# A minibinder interface on a fungal YCII-related domain

The surface covered by the binder combines helical and loop segments with a little strand, and mixes nonpolar side chains with charged ones. It belongs to a YCII-related domain-containing protein from Ascomycota. All structures and effects on binding described here were computed, and none was measured in an experiment.

Target sequence: MSSSTSTAPLQEWLVIIPDFVGALDKRVAVRPKHIEGLKEDREDMWLWGGAMLEEPIQPGDTNPPKMKGSAMLIGAKTREEVIERVKKDIYVAEGVWDVSKIQIIPFRSALRKAL

Starting minibinder, 77 residues: SKRRQYIGDASDDIQREVRGDILKEHPDIKKVFNPLYASVILDLIVNKPEVLNLPKEELESIIREEFEKVLKEYLSQ

The two are predicted to dock like this:
């Protein structure tokens, strides 16, 4: 059982949320609002994030990426805080994220580099 | 996490069936169906994860029942 106090230290949470089958068009259409929502959160909440893909993006391919979900590292005091933020995301409201398949895993970062 | 993906392969079917049933009787809540549904699912994951291991038909029935309770609360505001 995680602490609910506001004074608890931040922890890292690896969060993986597959999309509903067939949600790609909706995900693409809603993505700008999703990104704006992330910018409104605490600066130390969204440590990294991105879309999971069906296949790697190929050089020269102009087709939209075949996104199938999200993976992200969230800074939060408790697992419950992560759940509350996921619940409020526009991707939930618009039927993109299938939260029945959510993974929320306590995490300890070792290395981070941009590709 | 060693998380609760117990709804698994049936998740799309269950969501579709519950949505269809609910919106047939409550078409005016279409805009809030998804957040309310997610709230029900996440509550089950946190508080009653064992329910998510039930056969599809039983799980669907429980989710619908819990949704009706959450919907009743929502409509009373």

Each mutant was made from, and compared with, the best design so far, called the incumbent. Substituted residues always belong to the binder.

## The first helix and the target's loops

The first mutant carried leucine in place of Asp12, which had rested against target Val21, close to the like charge of target Asp98. The complex was predicted to hold together more tightly, and the mutant became the incumbent. Leu12 lay against target Phe20, so it probably both relieved a repulsion and supplied a nonpolar partner for the ring.

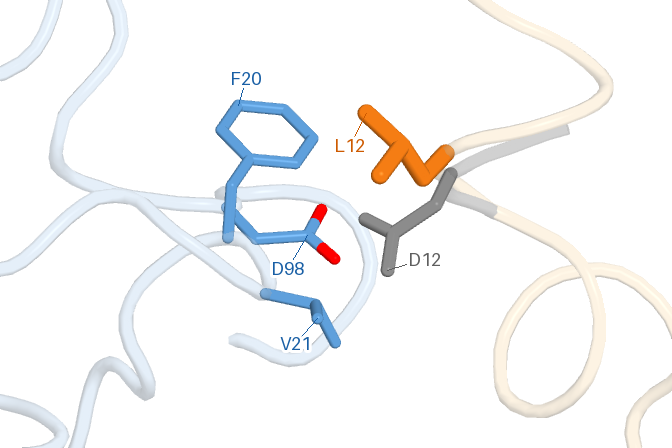
Leucine in place of Asp12 near target Phe20, Val21 and Asp98, with the old side chain gray, the new one orange and target residues blue. Dashes in these pictures mark polar contacts in a single prediction; the text goes by what most predictions agree on, which may be fewer bonds.

Lysine was then put in place of Gln15, a neighbor of target Phe20. The predicted affinity far exceeded that of the incumbent, and the substitution was kept. Lys15 retained the Phe20 contact, while binder Ser39 gained one with target Lys87. A positive charge may suit a region that includes target Asp98, although no new salt bridge accounted for the gain.

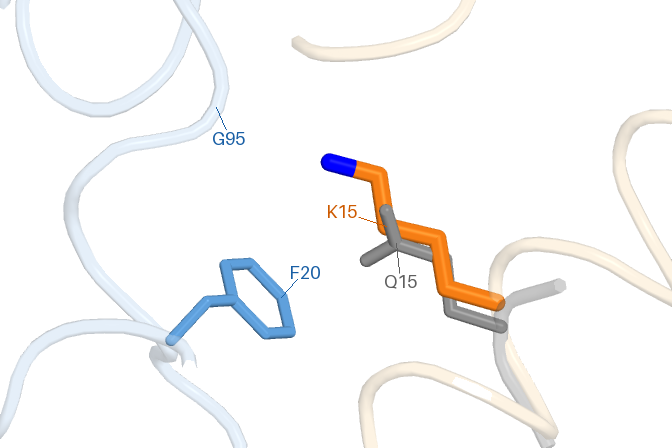
Lysine in place of Gln15, with target Phe20 and Gly95.

Isoleucine was tried in place of Gly8, whose backbone hydrogen-bonded to target Lys101. The change greatly hurt predicted binding. The mutant could not be placed reliably on the target, perhaps because this close approach left no room for a side chain.

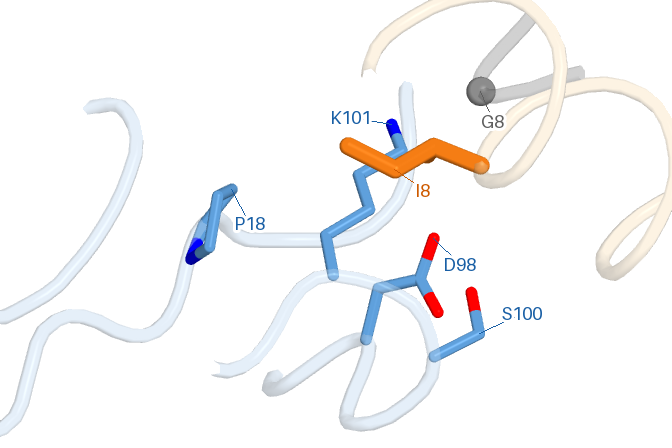
Isoleucine in place of Gly8, laid onto the earlier pose, with target Pro18, Asp98, Ser100 and Lys101.

Tryptophan in place of Gly8 altered the same point of contact with target Lys101. The binder was expected to bind much more loosely. Trp8 leaned on Lys101, but the pose shifted, and binder Ser11, Leu12 and Lys15 lost their contacts with target Asp98 and Phe20. New contacts along the second helix apparently did not compensate.

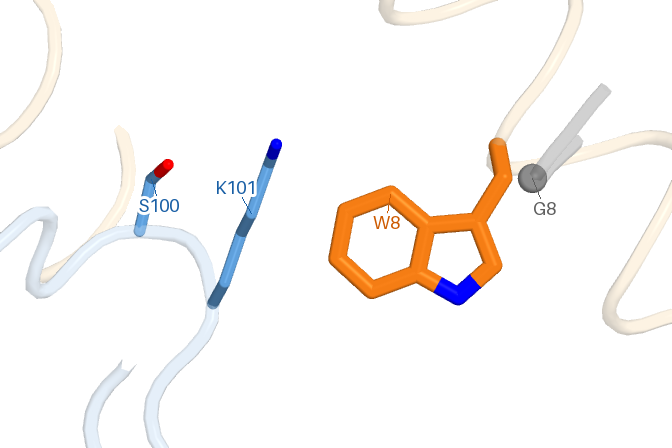
Tryptophan in place of Gly8, with the old binder laid onto the new pose, beside target Ser100 and Lys101.

## Target Ala93, Phe20 and the Ile83 surface

Another mutant had isoleucine in place of Pro35, which sat against target Ala93 from the second helix. Its modelled grip was about as tight as before, and the incumbent stayed. Ile35 kept that contact, suggesting that either nonpolar side chain could serve, although binder Ser39 parted from target Lys87.

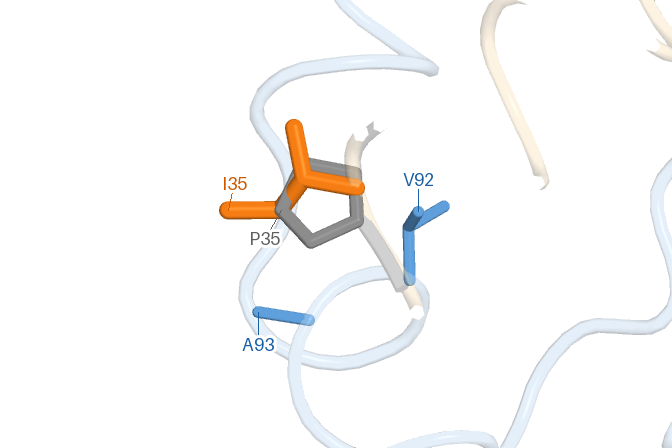
Isoleucine in place of Pro35, with target Val92 and Ala93.

Isoleucine was also put in place of Leu12, the partner of target Phe20. The predicted effect on affinity was detrimental. Ile12 still met Phe20, but the binder's Gly8 hydrogen bond and Ser39 contact disappeared. Branching nearer the backbone may have altered how the helix was seated.

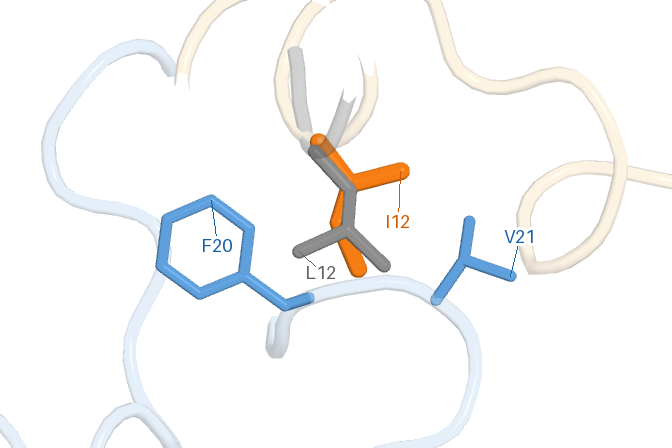
Isoleucine in place of Leu12, with target Phe20 and Val21.

A double mutant carried phenylalanine in place of Ile45 and methionine in place of Val46. Ile45 had touched target Ser100, while Val46 had only grazed target Arg79 and Ile83. The modelled complex was tighter than the incumbent's, and both substitutions were carried forward. Phe45 reached target Arg79, Ile83, Ile102 and Ile104, and Met46 met Arg79, Glu80 and Ile83. The larger side chains probably covered this partly nonpolar patch better, though their contributions could not be separated.

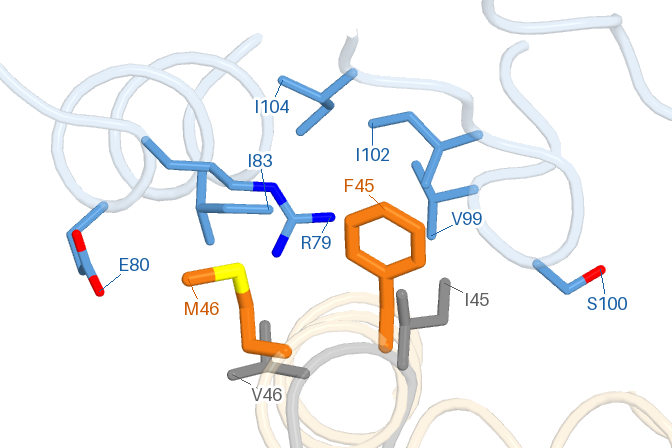
Phenylalanine in place of Ile45 and methionine in place of Val46, with target Arg79, Glu80, Ile83, Ile102 and Ile104.

## The target segment from Ala93 to Lys101

Methionine in place of Asp9 was combined with asparagine in place of Ser11. Asp9 had brushed target Val21, and Ser11 had hydrogen-bonded to target Asp98. The predicted affinity trailed far behind the incumbent's. Met9 found no lasting partner, and Asn11 bonded to target Ser100 instead. Losing the Asp98 bond may have mattered, but neither substitution was tested alone.

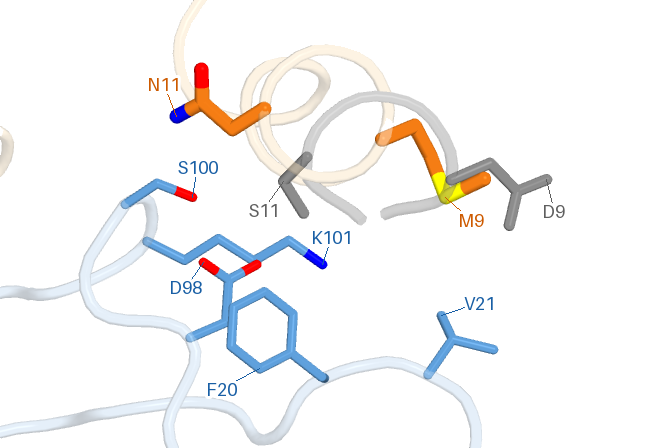
Methionine in place of Asp9 and asparagine in place of Ser11, with target Val21, Asp98 and Ser100.

Aspartate was put in place of Asn34, which lay against target Ala93 and hydrogen-bonded to its backbone. The change hurt predicted binding. Asp34 only skimmed target Val92 through Gly95. Unlike an amide, a carboxylate cannot donate a hydrogen bond to a backbone carbonyl, and target Glu94 may also have repelled it.

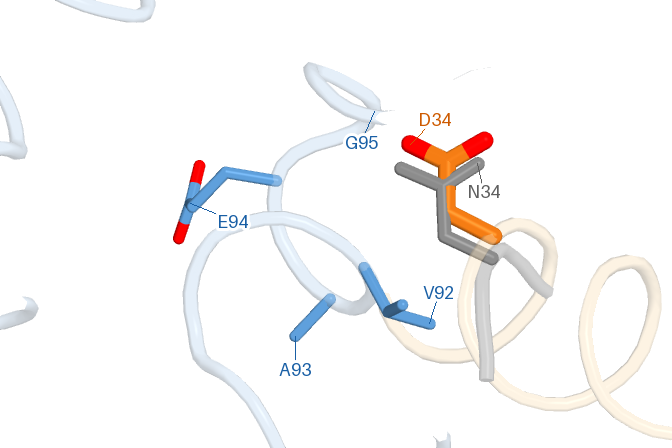
Aspartate in place of Asn34, with target Val92, Ala93, Glu94 and Gly95.

Phenylalanine was tried in place of Gly8, by then only lightly touching target Lys101. The binder was predicted to bind far more loosely. No dependable arrangement of the complex emerged, consistent with the crowding inferred for isoleucine and tryptophan.

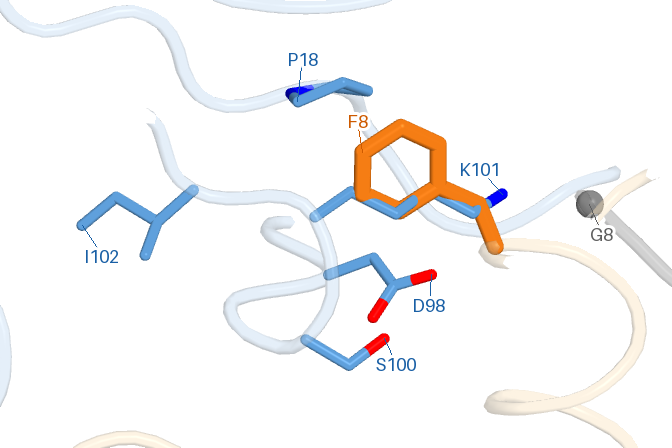
Phenylalanine in place of Gly8, laid onto the earlier pose, with target Pro18, Asp98, Ser100 and Lys101.

Leucine in place of Ile41 reshaped a side chain that lay on target Val99 and Ser100. The computed grip was looser than before. Leu41 touched the same residues, so the contacts did not explain the loss.

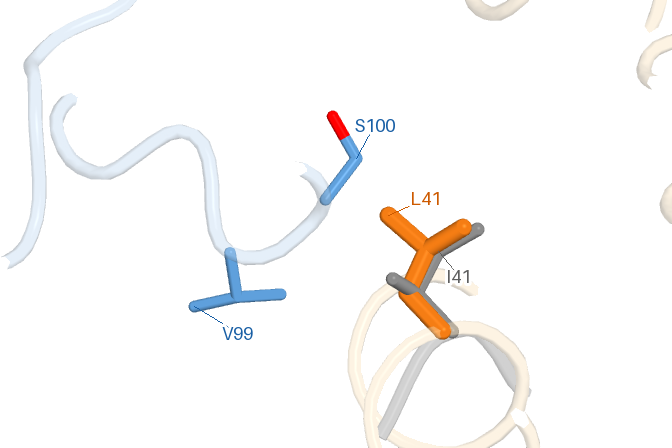
Leucine in place of Ile41, with target Val99 and Ser100.

## Target Ile83, Phe20 and their surroundings

Glutamate was introduced in place of Leu42, which nestled among target Ile83, Lys87, Val99 and Ile102. The predicted effect on affinity was strongly detrimental. The binder's placement became uncertain, probably because a charge was poorly tolerated among these largely nonpolar neighbors, even with Lys87 nearby.

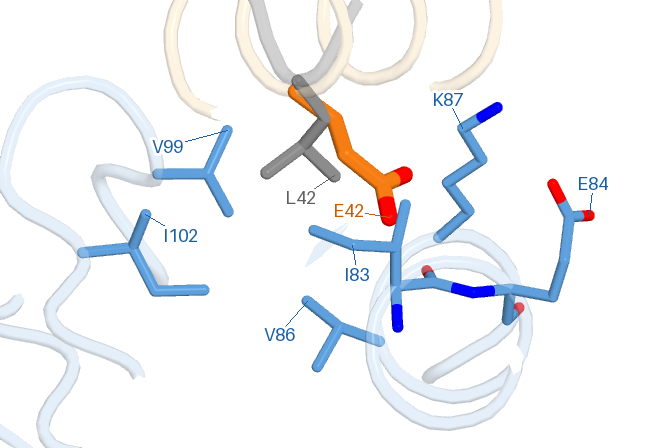
Glutamate in place of Leu42, laid onto the earlier pose, with target Ile83, Lys87, Val99 and Ile102.

One mutant paired arginine in place of Lys15 with phenylalanine in place of Ala38. Lys15 had rested on target Phe20, and Ala38 had made slight contact with target Val92 and Val99. The complex was predicted to be far weaker than the incumbent's. It had no reliable geometry. A ring may have overfilled the space at position 38, but the arginine could also have been responsible.

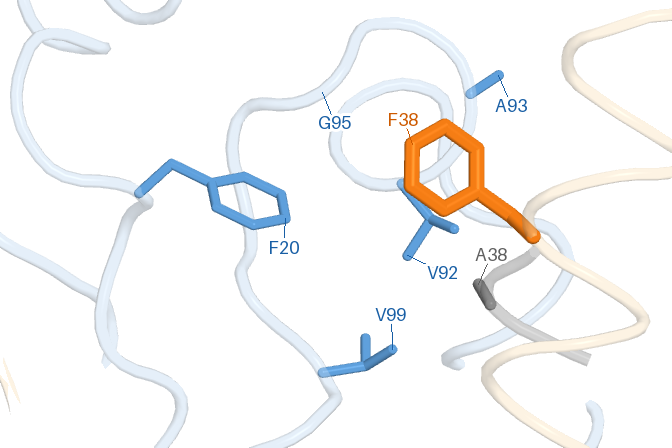
Phenylalanine in place of Ala38, with target Phe20, Val92, Ala93 and Val99.

Aspartate in place of Leu12 restored the starting residue where leucine now touched target Phe20 and Val21. The predicted affinity fell far below the incumbent's. Asp12 kept only the Phe20 contact, supporting the inference that this site preferred a nonpolar side chain to an acid.

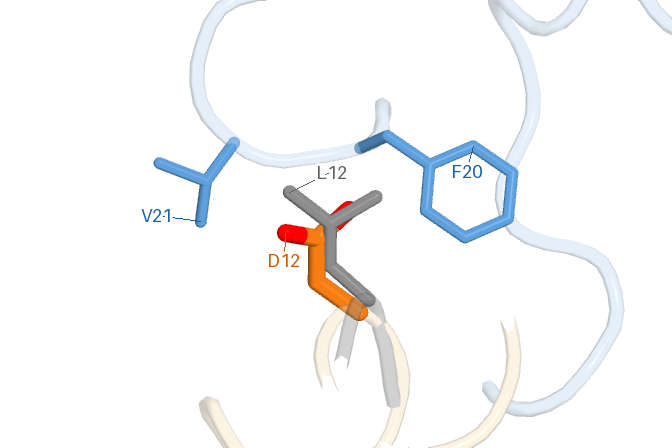
Aspartate in place of Leu12, with target Phe20 and Val21.

Tryptophan in place of Arg4, which had no persistent target contact, was combined with aspartate in place of Asn34, the hydrogen-bond partner of target Ala93. Together they severely hurt predicted binding. The model gave no trustworthy complex. Asp34 alone had cost less, so Trp4 may have added to the damage.

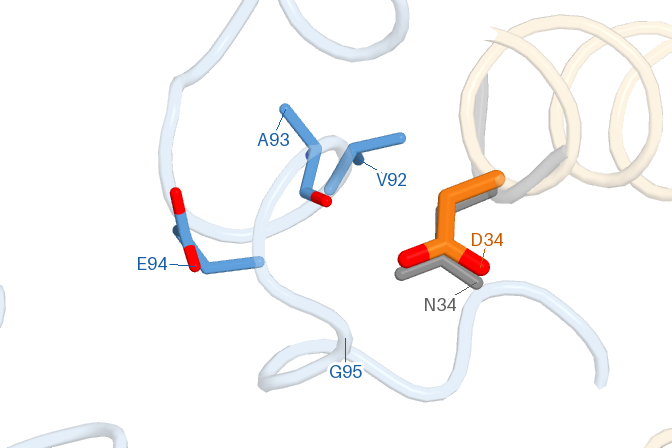
Aspartate in place of Asn34, laid onto the earlier pose, with target Val92, Ala93, Glu94 and Gly95.

Glutamate was put in place of Phe45, which covered target Arg79, Ile83, Ile102 and Ile104. The binder was expected to bind much more loosely. Glu45 formed a salt bridge with Arg79, but the isoleucine contacts vanished and binder Met46 lost touch with Arg79. The ion pair appeared to be a poor exchange for nonpolar packing.

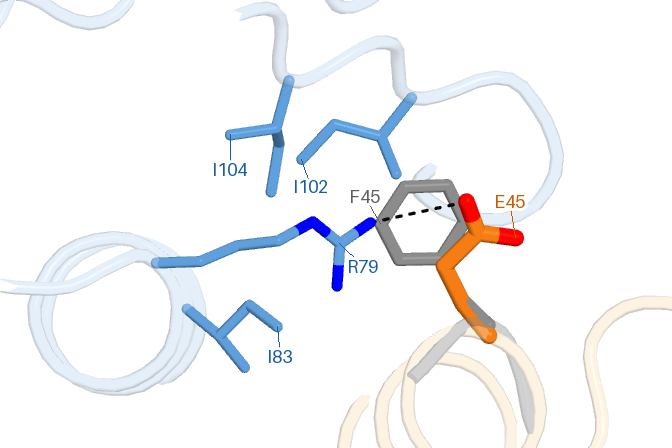
Glutamate in place of Phe45, with target Arg79, Ile83, Ile102 and Ile104.

Serine in place of Leu52 changed a residue of the third helix that had only brushed target Ser100. The modelled grip was far looser than before. Ser52 made no stable target contact, and binder Phe45 left the target isoleucines for Ser100. Leu52 may therefore have acted indirectly, holding the ring or its helix in position.

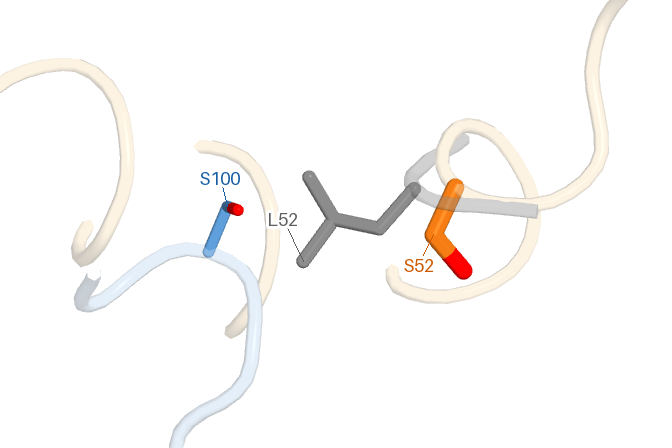
Serine in place of Leu52, with target Ser100.

Glutamine in place of Phe45 set a neutral polar group where the ring had met target Arg79 and the isoleucines. The expected effect on affinity was strongly detrimental. Gln45 hydrogen-bonded to the backbone of target Ser100 but lost the ring's contacts. Missing nonpolar bulk, more than charge, thus seemed to explain both losses at this position.

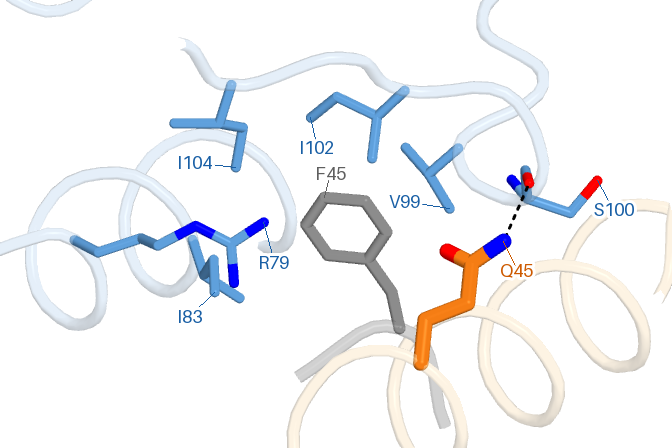
Glutamine in place of Phe45, with target Arg79, Ile83, Ser100, Ile102 and Ile104.

Glutamate in place of Lys15 reversed the charge beside target Phe20. The complex was predicted to be much weaker than the incumbent's. Glu15 still touched Phe20, as glutamine and lysine had, so an electrostatic preference was a more plausible explanation than the contact itself.

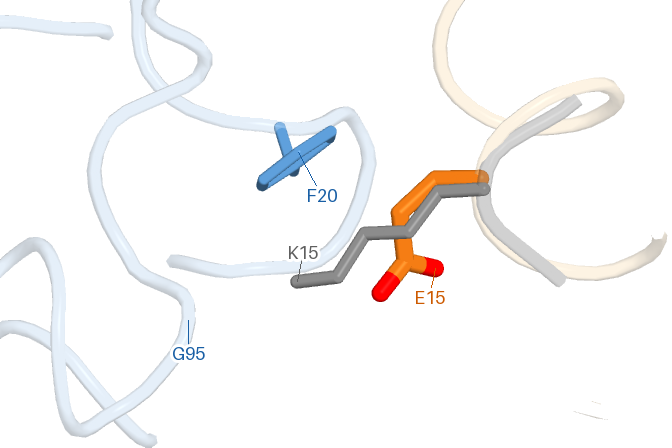
Glutamate in place of Lys15, with target Phe20 and Gly95.

## What the target wants from a binder

The best design overall was the mutant that added Phe45 and Met46 to Leu12 and Lys15. Its interface was modelled with confidence, and it was predicted to bind far better than the starting design.

Final sequence: SKRRQYIGDASLDIKREVRGDILKEHPDIKKVFNPLYASVILDLFMNKPEVLNLPKEELESIIREEFEKVLKEYLSQ

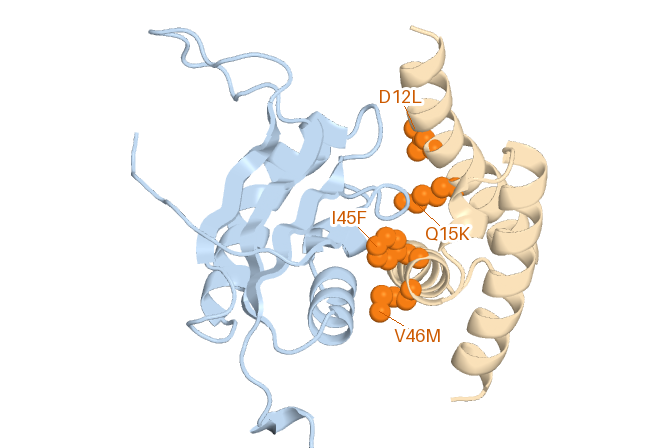
The final complex, with the target pale blue, the binder pale orange and side chains that differ from the start as orange spheres.

The predictions favored nonpolar coverage of the patch around target Ile83, Val99, Ile102 and Ile104, supplied by binder Ile41, Leu42 and Phe45, with Met46 alongside and Leu52 apparently in support. Beside target Phe20, they favored leucine at binder position 12 and lysine at 15. Binder Asn34 provided an amide for the backbone of target Ala93, and position 35 accepted proline or isoleucine. Binder Ser11 hydrogen-bonded to target Asp98 and binder Asp43 formed a salt bridge with target Lys87, although neither was varied alone.

On the binder, the predictions disfavored bulky replacements for Gly8, acids at positions 12, 15, 34 and 42, and polar residues at 45 or 52. Shape seemed to matter as well as chemistry, since even exchanging leucine and isoleucine at position 12 or 41 weakened predicted binding.